Antibody recognition of an FCB group N-acetyltransferase

The target is an N-acetyltransferase from the FCB group of bacteria, and the binder is an antibody Fv. Residues are numbered sequentially along each chain shown, without a standard antibody scheme. All structures and binding effects described here are computed predictions, not experimental measurements.

Target sequence: MVNHDIKLSEQDHKGRAYLEIDGQTRAEMTYSLAGSKLLIIDHTEVDESLQGQGVGRKLLDKVIELVRERKLKVLPLCPYAKAQFEKDENIQDVLRGK

Starting antibody: VH: QVQLTESGPGLVAPSQSLSITCTVSGFSLTRSPIHWVRQPPGKGLEWLVVIWSDGQKSYNSALKSRLSISKDNSKSQVFLKMNSLQTDDTAMYYCARGLHAGYWGQGTTLTVSS VL: DIELTQSPATLSVTPGDSVSLSCRASQSVDVLLHWYQQKSHESPRLLIKYASLLESGIPSRFSGSGSGTDFTLSINSVETEDFGMYFCQQIYGGPYTFGGGTKLEIK

Structure prediction before any mutation:
Amino acid sequence: MVNHDIKLSEQDHKGRAYLEIDGQTRAEMTYSLAGSKLLIIDHTEVDESLQGQGVGRKLLDKVIELVRERKLKVLPLCPYAKAQFEKDENIQDVLRGK
Amino acid sequence: QVQLTESGPGLVAPSQSLSITCTVSGFSLTRSPIHWVRQPPGKGLEWLVVIWSDGQKSYNSALKSRLSISKDNSKSQVFLKMNSLQTDDTAMYYCARGLHAGYWGQGTTLTVSS
Amino acid sequence: DIELTQSPATLSVTPGDSVSLSCRASQSVDVLLHWYQQKSHESPRLLIKYASLLESGIPSRFSGSGSGTDFTLSINSVETEDFGMYFCQQIYGGPYTFGGGTKLEIK
Repeated sequence: MVNHDIKLSEQDHKGRAYLEIDGQTRAEMTYSLAGSKLLIIDHTEVDESLQGQGVGRKLLDKVIELVRERKLKVLPLCPYAKAQFEKDENIQDVLRGK
Repeated sequence: QVQLTESGPGLVAPSQSLSITCTVSGFSLTRSPIHWVRQPPGKGLEWLVVIWSDGQKSYNSALKSRLSISKDNSKSQVFLKMNSLQTDDTAMYYCARGLHAGYWGQGTTLTVSS
Repeated sequence: DIELTQSPATLSVTPGDSVSLSCRASQSVDVLLHWYQQKSHESPRLLIKYASLLESGIPSRFSGSGSGTDFTLSINSVETEDFGMYFCQQIYGGPYTFGGGTKLEIK
């Protein structure tokens, strides 16, 4: 998967970054906005047919873009997001507690 | 529509082993963690174990020597096994999806009795 | 293990009263605490996630507050459908323990 835009949608304190192909959501990363400064990444979902193509990281990058725009901190609860933050020092500045 | 359904043996003798199955639909097990929680009659909720999307597992520390959890992603099934059953293992057993458990099965009752 | 202590164990009220239920953690769990309602013969129902975020479909008379070790679930103007058990759960660290519950009952 290389040429499809990652979209954002957000309602109240819930949001997601997602990939849509032919009107169907095929991957998403959901988050919750807690208070005025915290974004919690709580779920990552990538269709099996899209796994191994870097889609999960593209979702995360879109969420991090939002985090930087709004000057938030991130608490990554889902295992995928947690592992990405652990291995990439360039995004660790947005982690809660750093 | 997300659904979880527990199935198990109902009645088991002490010292035997239990196997309970959680069958899921409306989502993939590669995408969501599944928890097991039990509730003895008239009592509160006791968290037992989680299997994460990637297969990592975390257990209730008091029960971990007797519990195991596994899953079959292609069959959309999660399996809970508990060894050395005693009468105080009598409870309703639930499976639930996600970190904030927004989706629960209806539960299956286990009675451990001679 | 992180212990959650709920108080009171039982709370008897008249419909229309406003009430608060307490959950105290044995160590900080940040905001990683959820509240559930359980009515007789039903599965638990998620009310509040991450201490203060109202789950979709839950009436706005429910609210949550707190962080660290002290958490409160508030019900503004209790309705007859609100009677039942209430449980807190922490997801800060495994094992992901529940509190012992508070029974909300009609006076």

The site lies largely on the target's strands. It includes a hydrophobic patch of Ile40, Leu75 and Leu77, with a polar stretch of Asp42, His43 and Glu45. The starting heavy chain meets that stretch, Leu77 and the helical Pro79. The light chain covers the hydrophobic patch and reaches His13, Ala34 and Arg96. This design is the first baseline, and each trial is compared with the best design up to that point.

The first trial combines heavy R31H/L99N with light L54H, and predicted affinity is lower. In the baseline, heavy Arg31 in CDR-H1 forms salt bridges with target Glu45 and Asp47, heavy Leu99 in CDR-H3 rests against Asp42 and Leu77, and light Leu54 grazes His13. The variant has no reliable pose, so its contacts are unknown. Placing polar asparagine beside a target leucine is one plausible cost.

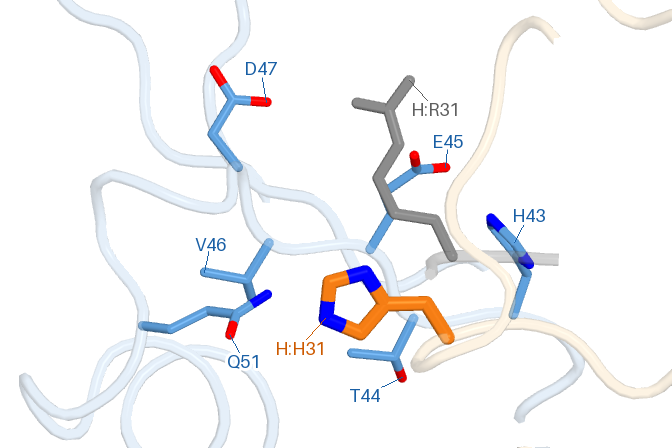
Heavy R31H near target His43, Glu45 and Asp47, with the old side chain in gray, the new one in orange and target residues in blue. Here and below, any dashes link polar atoms that lie close in one sampled model; the text counts only contacts that most of the models share.

Heavy L99N with light L32F/K49D also lowers predicted affinity. Light Leu32 in CDR-L1 normally contacts target Leu75 and Leu77, while light Lys49, a framework residue, sits near the like charge of Lys14. Aspartate could in principle relieve that repulsion, but no convincing complex emerges. Any benefit may be outweighed by altering both leucines that meet Leu77.

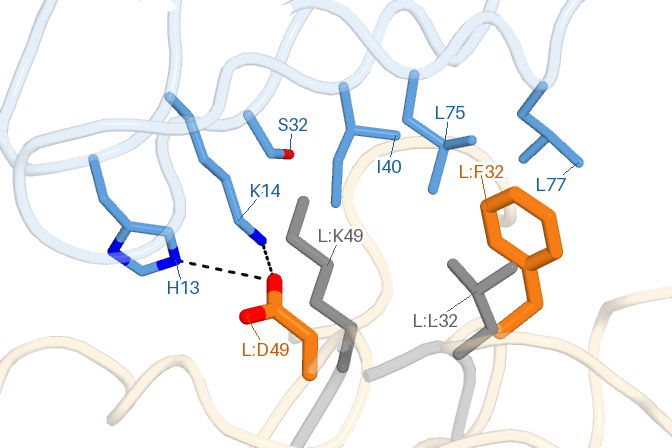
Light L32F/K49D with target Lys14, Leu75 and Leu77.

With light Y50G/L54A, predicted affinity is again lower. Light Tyr50 in CDR-L2 lies across target Ser32, Ile40 and Leu77, and glycine has no side chain to cover them. The pose becomes uncertain. Losing the ring seems a likelier cause than shortening the peripheral Leu54, although the two are not separated.

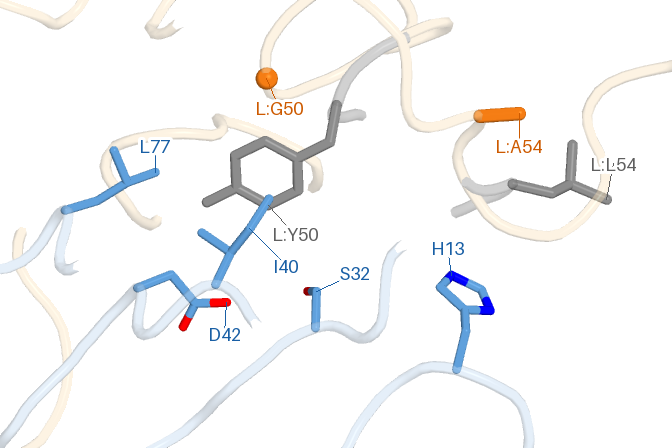
Light Y50G/L54A with target His13, Ser32, Ile40 and Leu77.

Pairing heavy R31N with light Y50R gives lower predicted affinity. Asparagine cannot make the salt bridges of heavy Arg31, and arginine brings a charge to the spot where light Tyr50 covers target Ile40 and Leu77. No dependable pose shows which matters more, but arginine's bulk may be a poor substitute for a flat aromatic face.

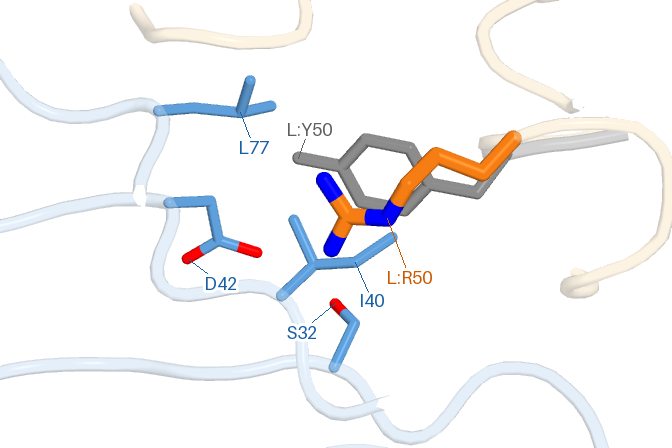
Light Y50R, laid onto the earlier design's pose, with target Ser32, Ile40, Asp42 and Leu77.

Heavy R31P with light L54I makes predicted affinity much higher. Heavy Pro31 gives up the arginine's salt bridges and its backbone hydrogen bond to target His43, and only brushes Glu45. Light Ile54 gains a backbone hydrogen bond to His13, and the unmutated heavy Leu29 now settles against Thr25, Arg26 and Glu28. Proline restricts the backbone and may favor a useful shape of CDR-H1, though the credit belongs to the pair. The salt bridges are evidently dispensable here. This design becomes the baseline.

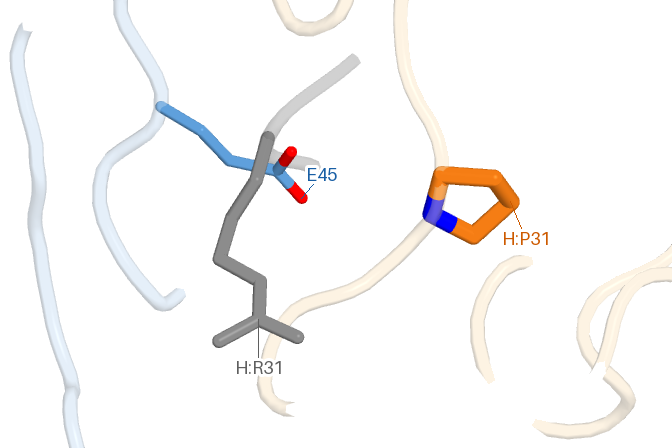
Heavy R31P beside target Glu45, with the old binder laid onto the new pose.

The next trial, heavy S28N/S53A with light L32F, has much lower predicted affinity. Heavy Ser28 has only a glancing contact with target Thr25, but heavy Ser53 in CDR-H2 hydrogen-bonds to the backbone of Thr44, which an alanine side chain cannot do. Phenylalanine at light 32 may also crowd Leu75 and Leu77. The variant cannot be placed with confidence, leaving both explanations open.

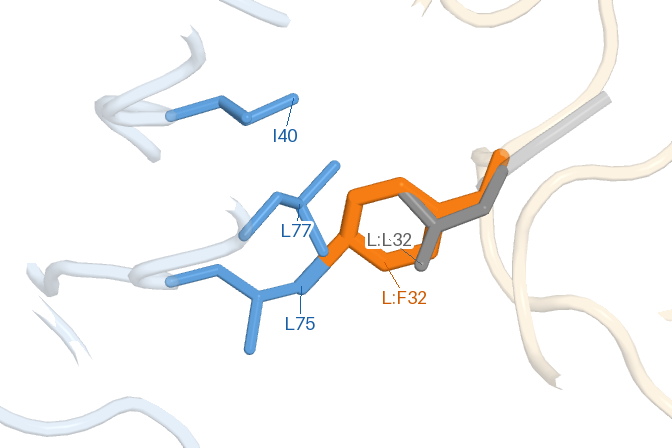
Light L32F with target Ile40, Leu75 and Leu77.

For heavy S32T/R97Q, predicted affinity falls far below the baseline. Heavy Ser32 skims target His43 and Glu45, whereas threonine skims only His43, and heavy Leu29 loses its packing. Neither arginine nor glutamine at heavy 97 makes steady contact with the target. An indirect effect on loop shape is possible, but the contacts do not settle the cause.

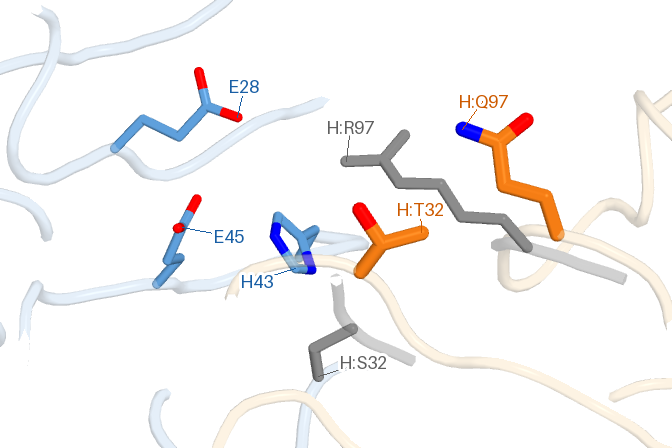
Heavy S32T/R97Q with target Glu28, His43 and Glu45.

Heavy P33L/W52Y with light Y50M leaves predicted affinity much lower. In the baseline, heavy Pro33 sits against target His43, and heavy Trp52 against Cys78 and Pro79. Light Tyr50 supplements its packing with a hydrogen bond to Asp42. The variant has no trustworthy pose. Tyrosine offers proline a smaller aromatic surface than tryptophan does, and methionine lacks both ring and hydroxyl, so several losses may add together.

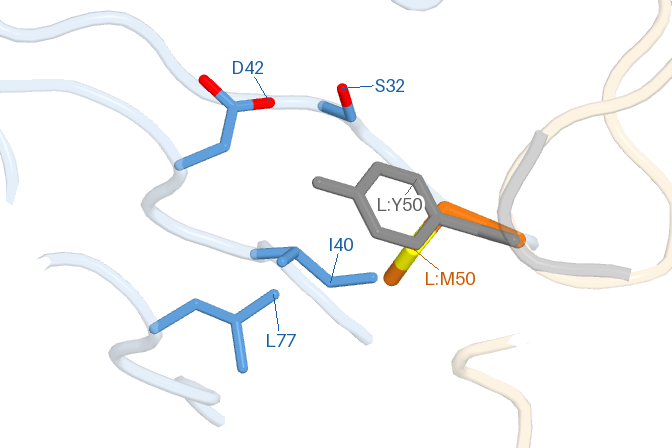
Light Y50M, laid onto the earlier design's pose, with target Ser32, Ile40, Asp42 and Leu77.

Introducing heavy S28D and light L32E gives much lower predicted affinity. Both add negative charge, one near target Thr25 and the other where light Leu32 meets Leu75 and Leu77. The binding mode is unresolved, but burying a carboxylate against leucines would strip away its water without supplying a polar partner.

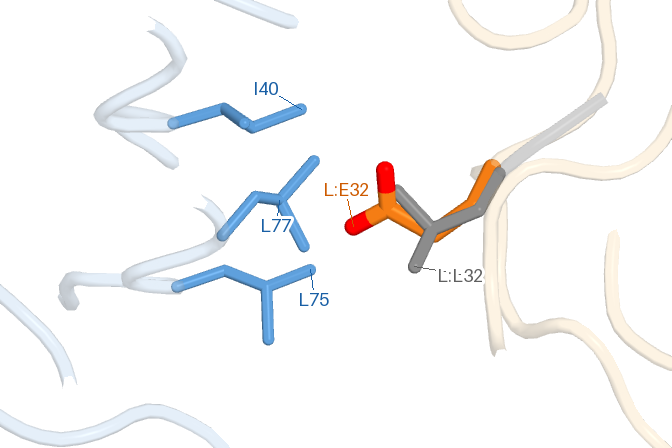
Light L32E, laid onto the earlier design's pose, with target Ile40, Leu75 and Leu77.

With heavy S32Y/D54N, predicted affinity is higher. Heavy Tyr32 packs against target His43, which serine hardly reached, and neighboring heavy Pro31 now presses on His43 and Glu45. Heavy Asn54, like the aspartate before it, only grazes Pro79. The contacts suggest a benefit from an aromatic ring beside histidine, although removing the aspartate's charge may contribute. Heavy Leu29 loses its packing, so that contact appears optional. Both mutations enter the baseline.

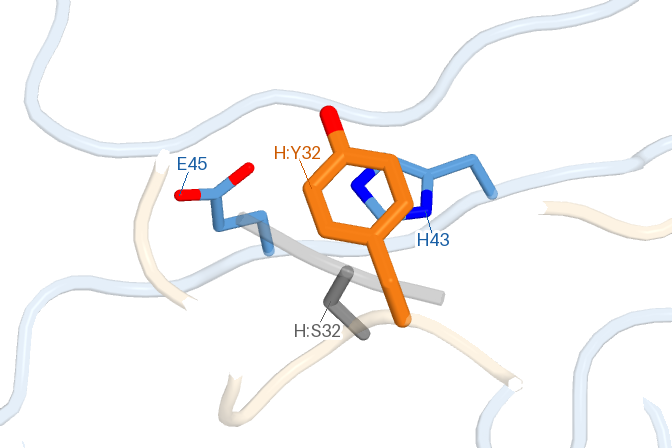
Heavy S32Y with target His43 and Glu45.

Combining heavy Y32G with light S56G/I91R sharply lowers predicted affinity. Heavy Gly32 scarcely touches target His43 and Glu45, and heavy Pro31 loses its packing on both. Light Gly56 drops the serine's hydrogen bond to Lys14, while light Arg91 in CDR-L3 loses the isoleucine's faint contact with Leu77. The packing of heavy Leu29 returns without rescuing the design. The result fits a role for the tyrosine ring, but does not isolate it.

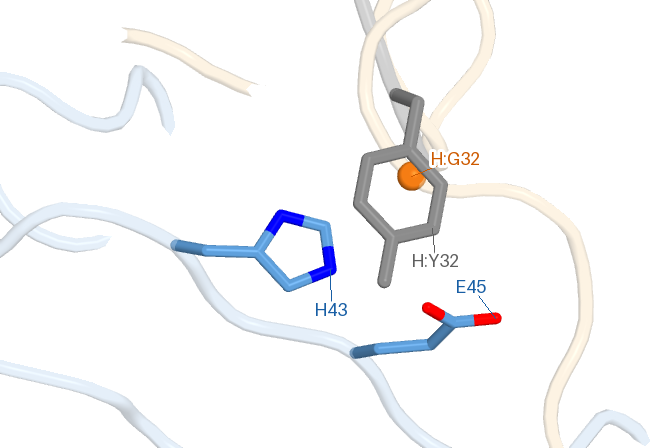
Heavy Y32G with target His43 and Glu45.

Light K49H/L53S yields a much lower predicted affinity. Light Lys49 only skirts target His13, Lys14 and Ser32 in this baseline, whereas light Leu53 fits against His13 and Ala34. Serine would remove most of that nonpolar surface, which may explain why no reliable pose is found. As before, replacing Lys49 brings no evident gain, though companion mutations could hide one.

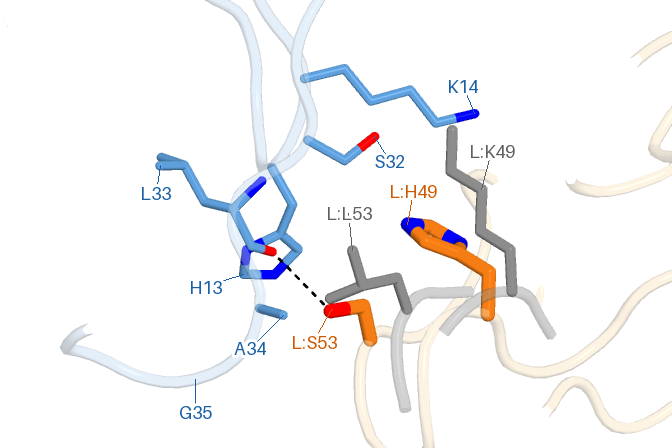
Light K49H/L53S with target His13, Lys14, Ser32 and Ala34.

When light D30W/L32M is introduced, predicted affinity is much lower. Light Asp30 packs against target Arg96 and forms a salt bridge with it, while light Leu32 contacts Leu77. Tryptophan can stack on arginine but cannot balance its charge, and methionine is greasy like leucine but unbranched and more flexible. With the pose in doubt, lost charge pairing and poorer fit are both plausible.

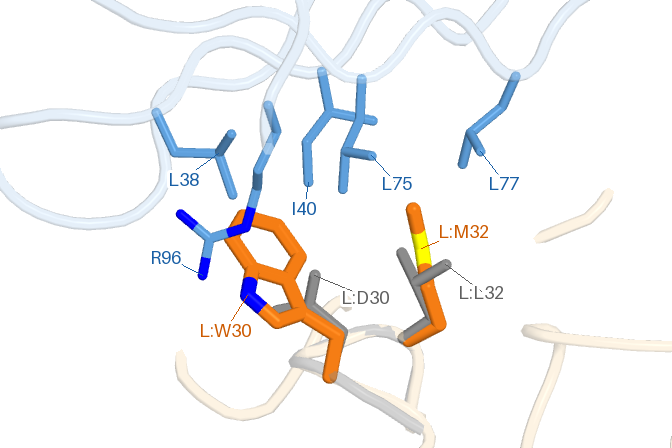
Light D30W/L32M, laid onto the earlier design's pose, with target Leu75, Leu77 and Arg96.

Heavy L99V/A101M with light I54R raises predicted affinity. Heavy Val99 keeps the leucine's contact with target Leu77 but no longer presses on Asp42, and heavy Asn54 now packs on Pro79. Heavy 101 makes no steady contact before or after, and light Arg54 gives up the backbone hydrogen bond to His13. Unlike the asparagine tried earlier, valine stays hydrophobic, and it may leave Asp42 more room. The contacts cannot apportion the gain, and all three mutations are carried forward.

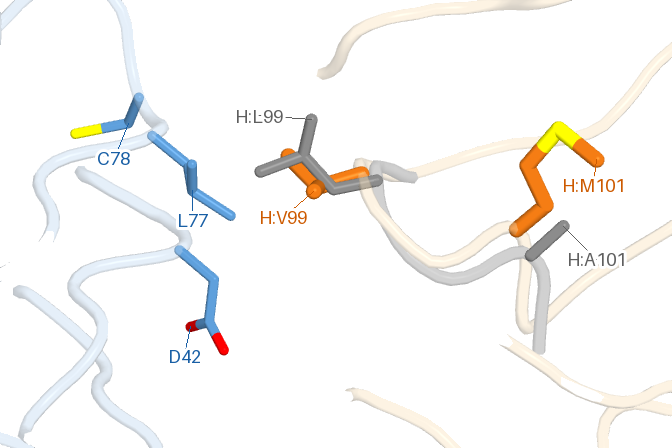
Heavy L99V/A101M with target Asp42, Leu77 and Cys78.

For heavy P31F/I34L, predicted affinity is lower. Heavy Phe31 lies against target Glu45 and Val46, abandoning the proline's contact with His43. Heavy 34 has no steady target contact as either residue, and light Asp30 loses its packing on Arg96. The larger ring at heavy 31 reaches farther along the target, apparently without fitting better.

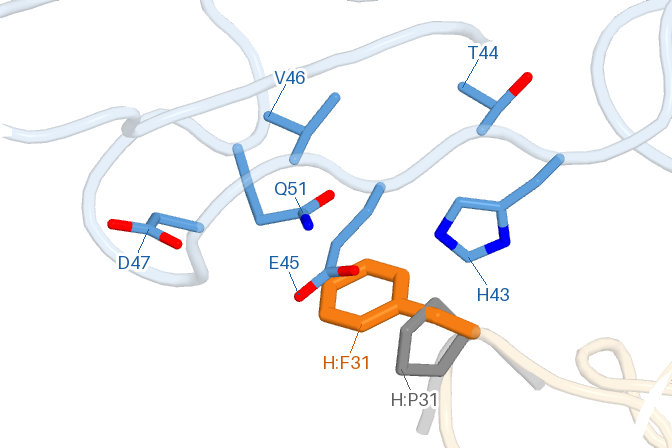
Heavy P31F with target His43, Glu45 and Val46.

Heavy T30K/P31F likewise lowers predicted affinity. Heavy Lys30 makes a salt bridge with target Glu48, where threonine had no steady contact, and heavy Tyr32 gains a hydrogen bond to His43. Heavy Phe31, however, packs only on Glu45. A salt bridge at the rim competes with water and may be worth too little to offset the loss of proline.

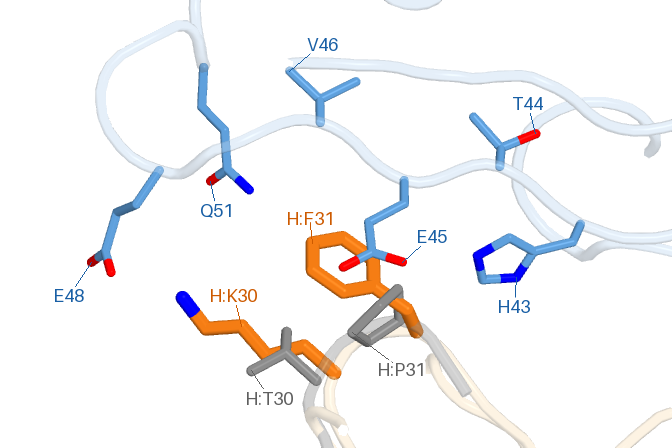
Heavy T30K/P31F with target His43, Glu45 and Glu48.

With heavy P31F/S58N, predicted affinity comes out lower. Heavy 58 in CDR-H2 has no steady contact as serine or asparagine. Heavy Phe31 again trades target His43 for Val46, and heavy Tyr32 again hydrogen-bonds to His43. The repeated pattern points toward the replacement of proline as the cost.

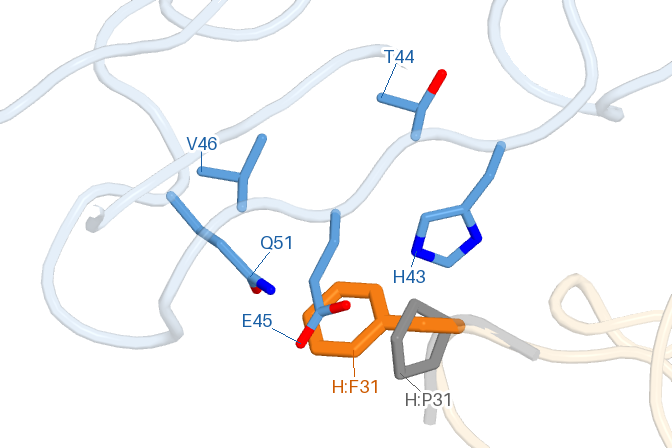
Heavy P31F with target His43, Glu45 and Val46.

Heavy P31F with light A51I gives lower predicted affinity. Light 51 makes no steady contact in either form, and heavy Phe31 rests on target Glu45 and Val46. Heavy Tyr32 hydrogen-bonds to His43, heavy His100 packs on Asp42 and light Val31 on Leu38. Against these gains, heavy Asn54 loses its packing on Pro79 and light Tyr50 its hydrogen bond to Asp42. P31F loses ground with every partner tried, suggesting that proline's compact, rigid ring suits this position better.

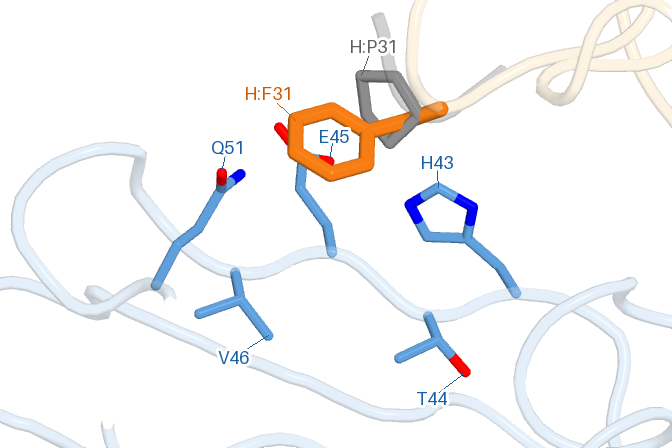
Heavy P31F with target His43, Thr44, Glu45 and Val46.

The best design overall carries heavy R31P/S32Y/D54N/L99V/A101M and light L54R. Its interface is modelled with confidence, and its predicted affinity is much higher than that of the starting antibody.

Final antibody: VH: QVQLTESGPGLVAPSQSLSITCTVSGFSLTPYPIHWVRQPPGKGLEWLVVIWSNGQKSYNSALKSRLSISKDNSKSQVFLKMNSLQTDDTAMYYCARGVHMGYWGQGTTLTVSS VL: DIELTQSPATLSVTPGDSVSLSCRASQSVDVLLHWYQQKSHESPRLLIKYASLRESGIPSRFSGSGSGTDFTLSINSVETEDFGMYFCQQIYGGPYTFGGGTKLEIK

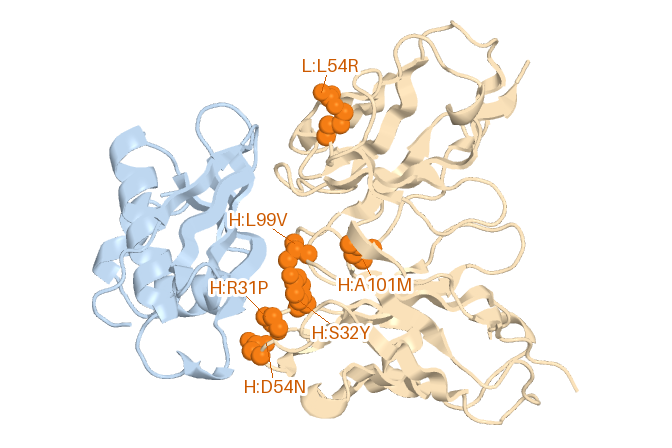
The whole final complex, with the target in pale blue, the binder in pale orange and side chains that differ from the start as orange spheres.

The predictions favor close nonpolar packing around target Leu77, supplied by a tyrosine at light 50, a leucine at light 32 and a small hydrophobic residue, valine, at heavy 99. The tyrosine also covers Ile40 and hydrogen-bonds to Asp42. At His43 and Glu45, they favor proline at heavy 31 beside an aromatic tyrosine at heavy 32. Heavy Trp52 and Asn54 meet Pro79, and light Leu53 covers His13 and Ala34. At the edges, the favored design keeps an acidic light Asp30 opposite Arg96 and the hydroxyl of light Ser56 beside Lys14.

The predictions disfavor charged or small polar replacements at the hydrophobic patch, any of the tested substitutes for light Tyr50 or Leu32, and phenylalanine in place of heavy Pro31. Because every trial combines mutations, these preferences are inferences from recurring patterns. Taken together, they favor a snug fit over added bulk or extra salt bridges to the target's acidic rim.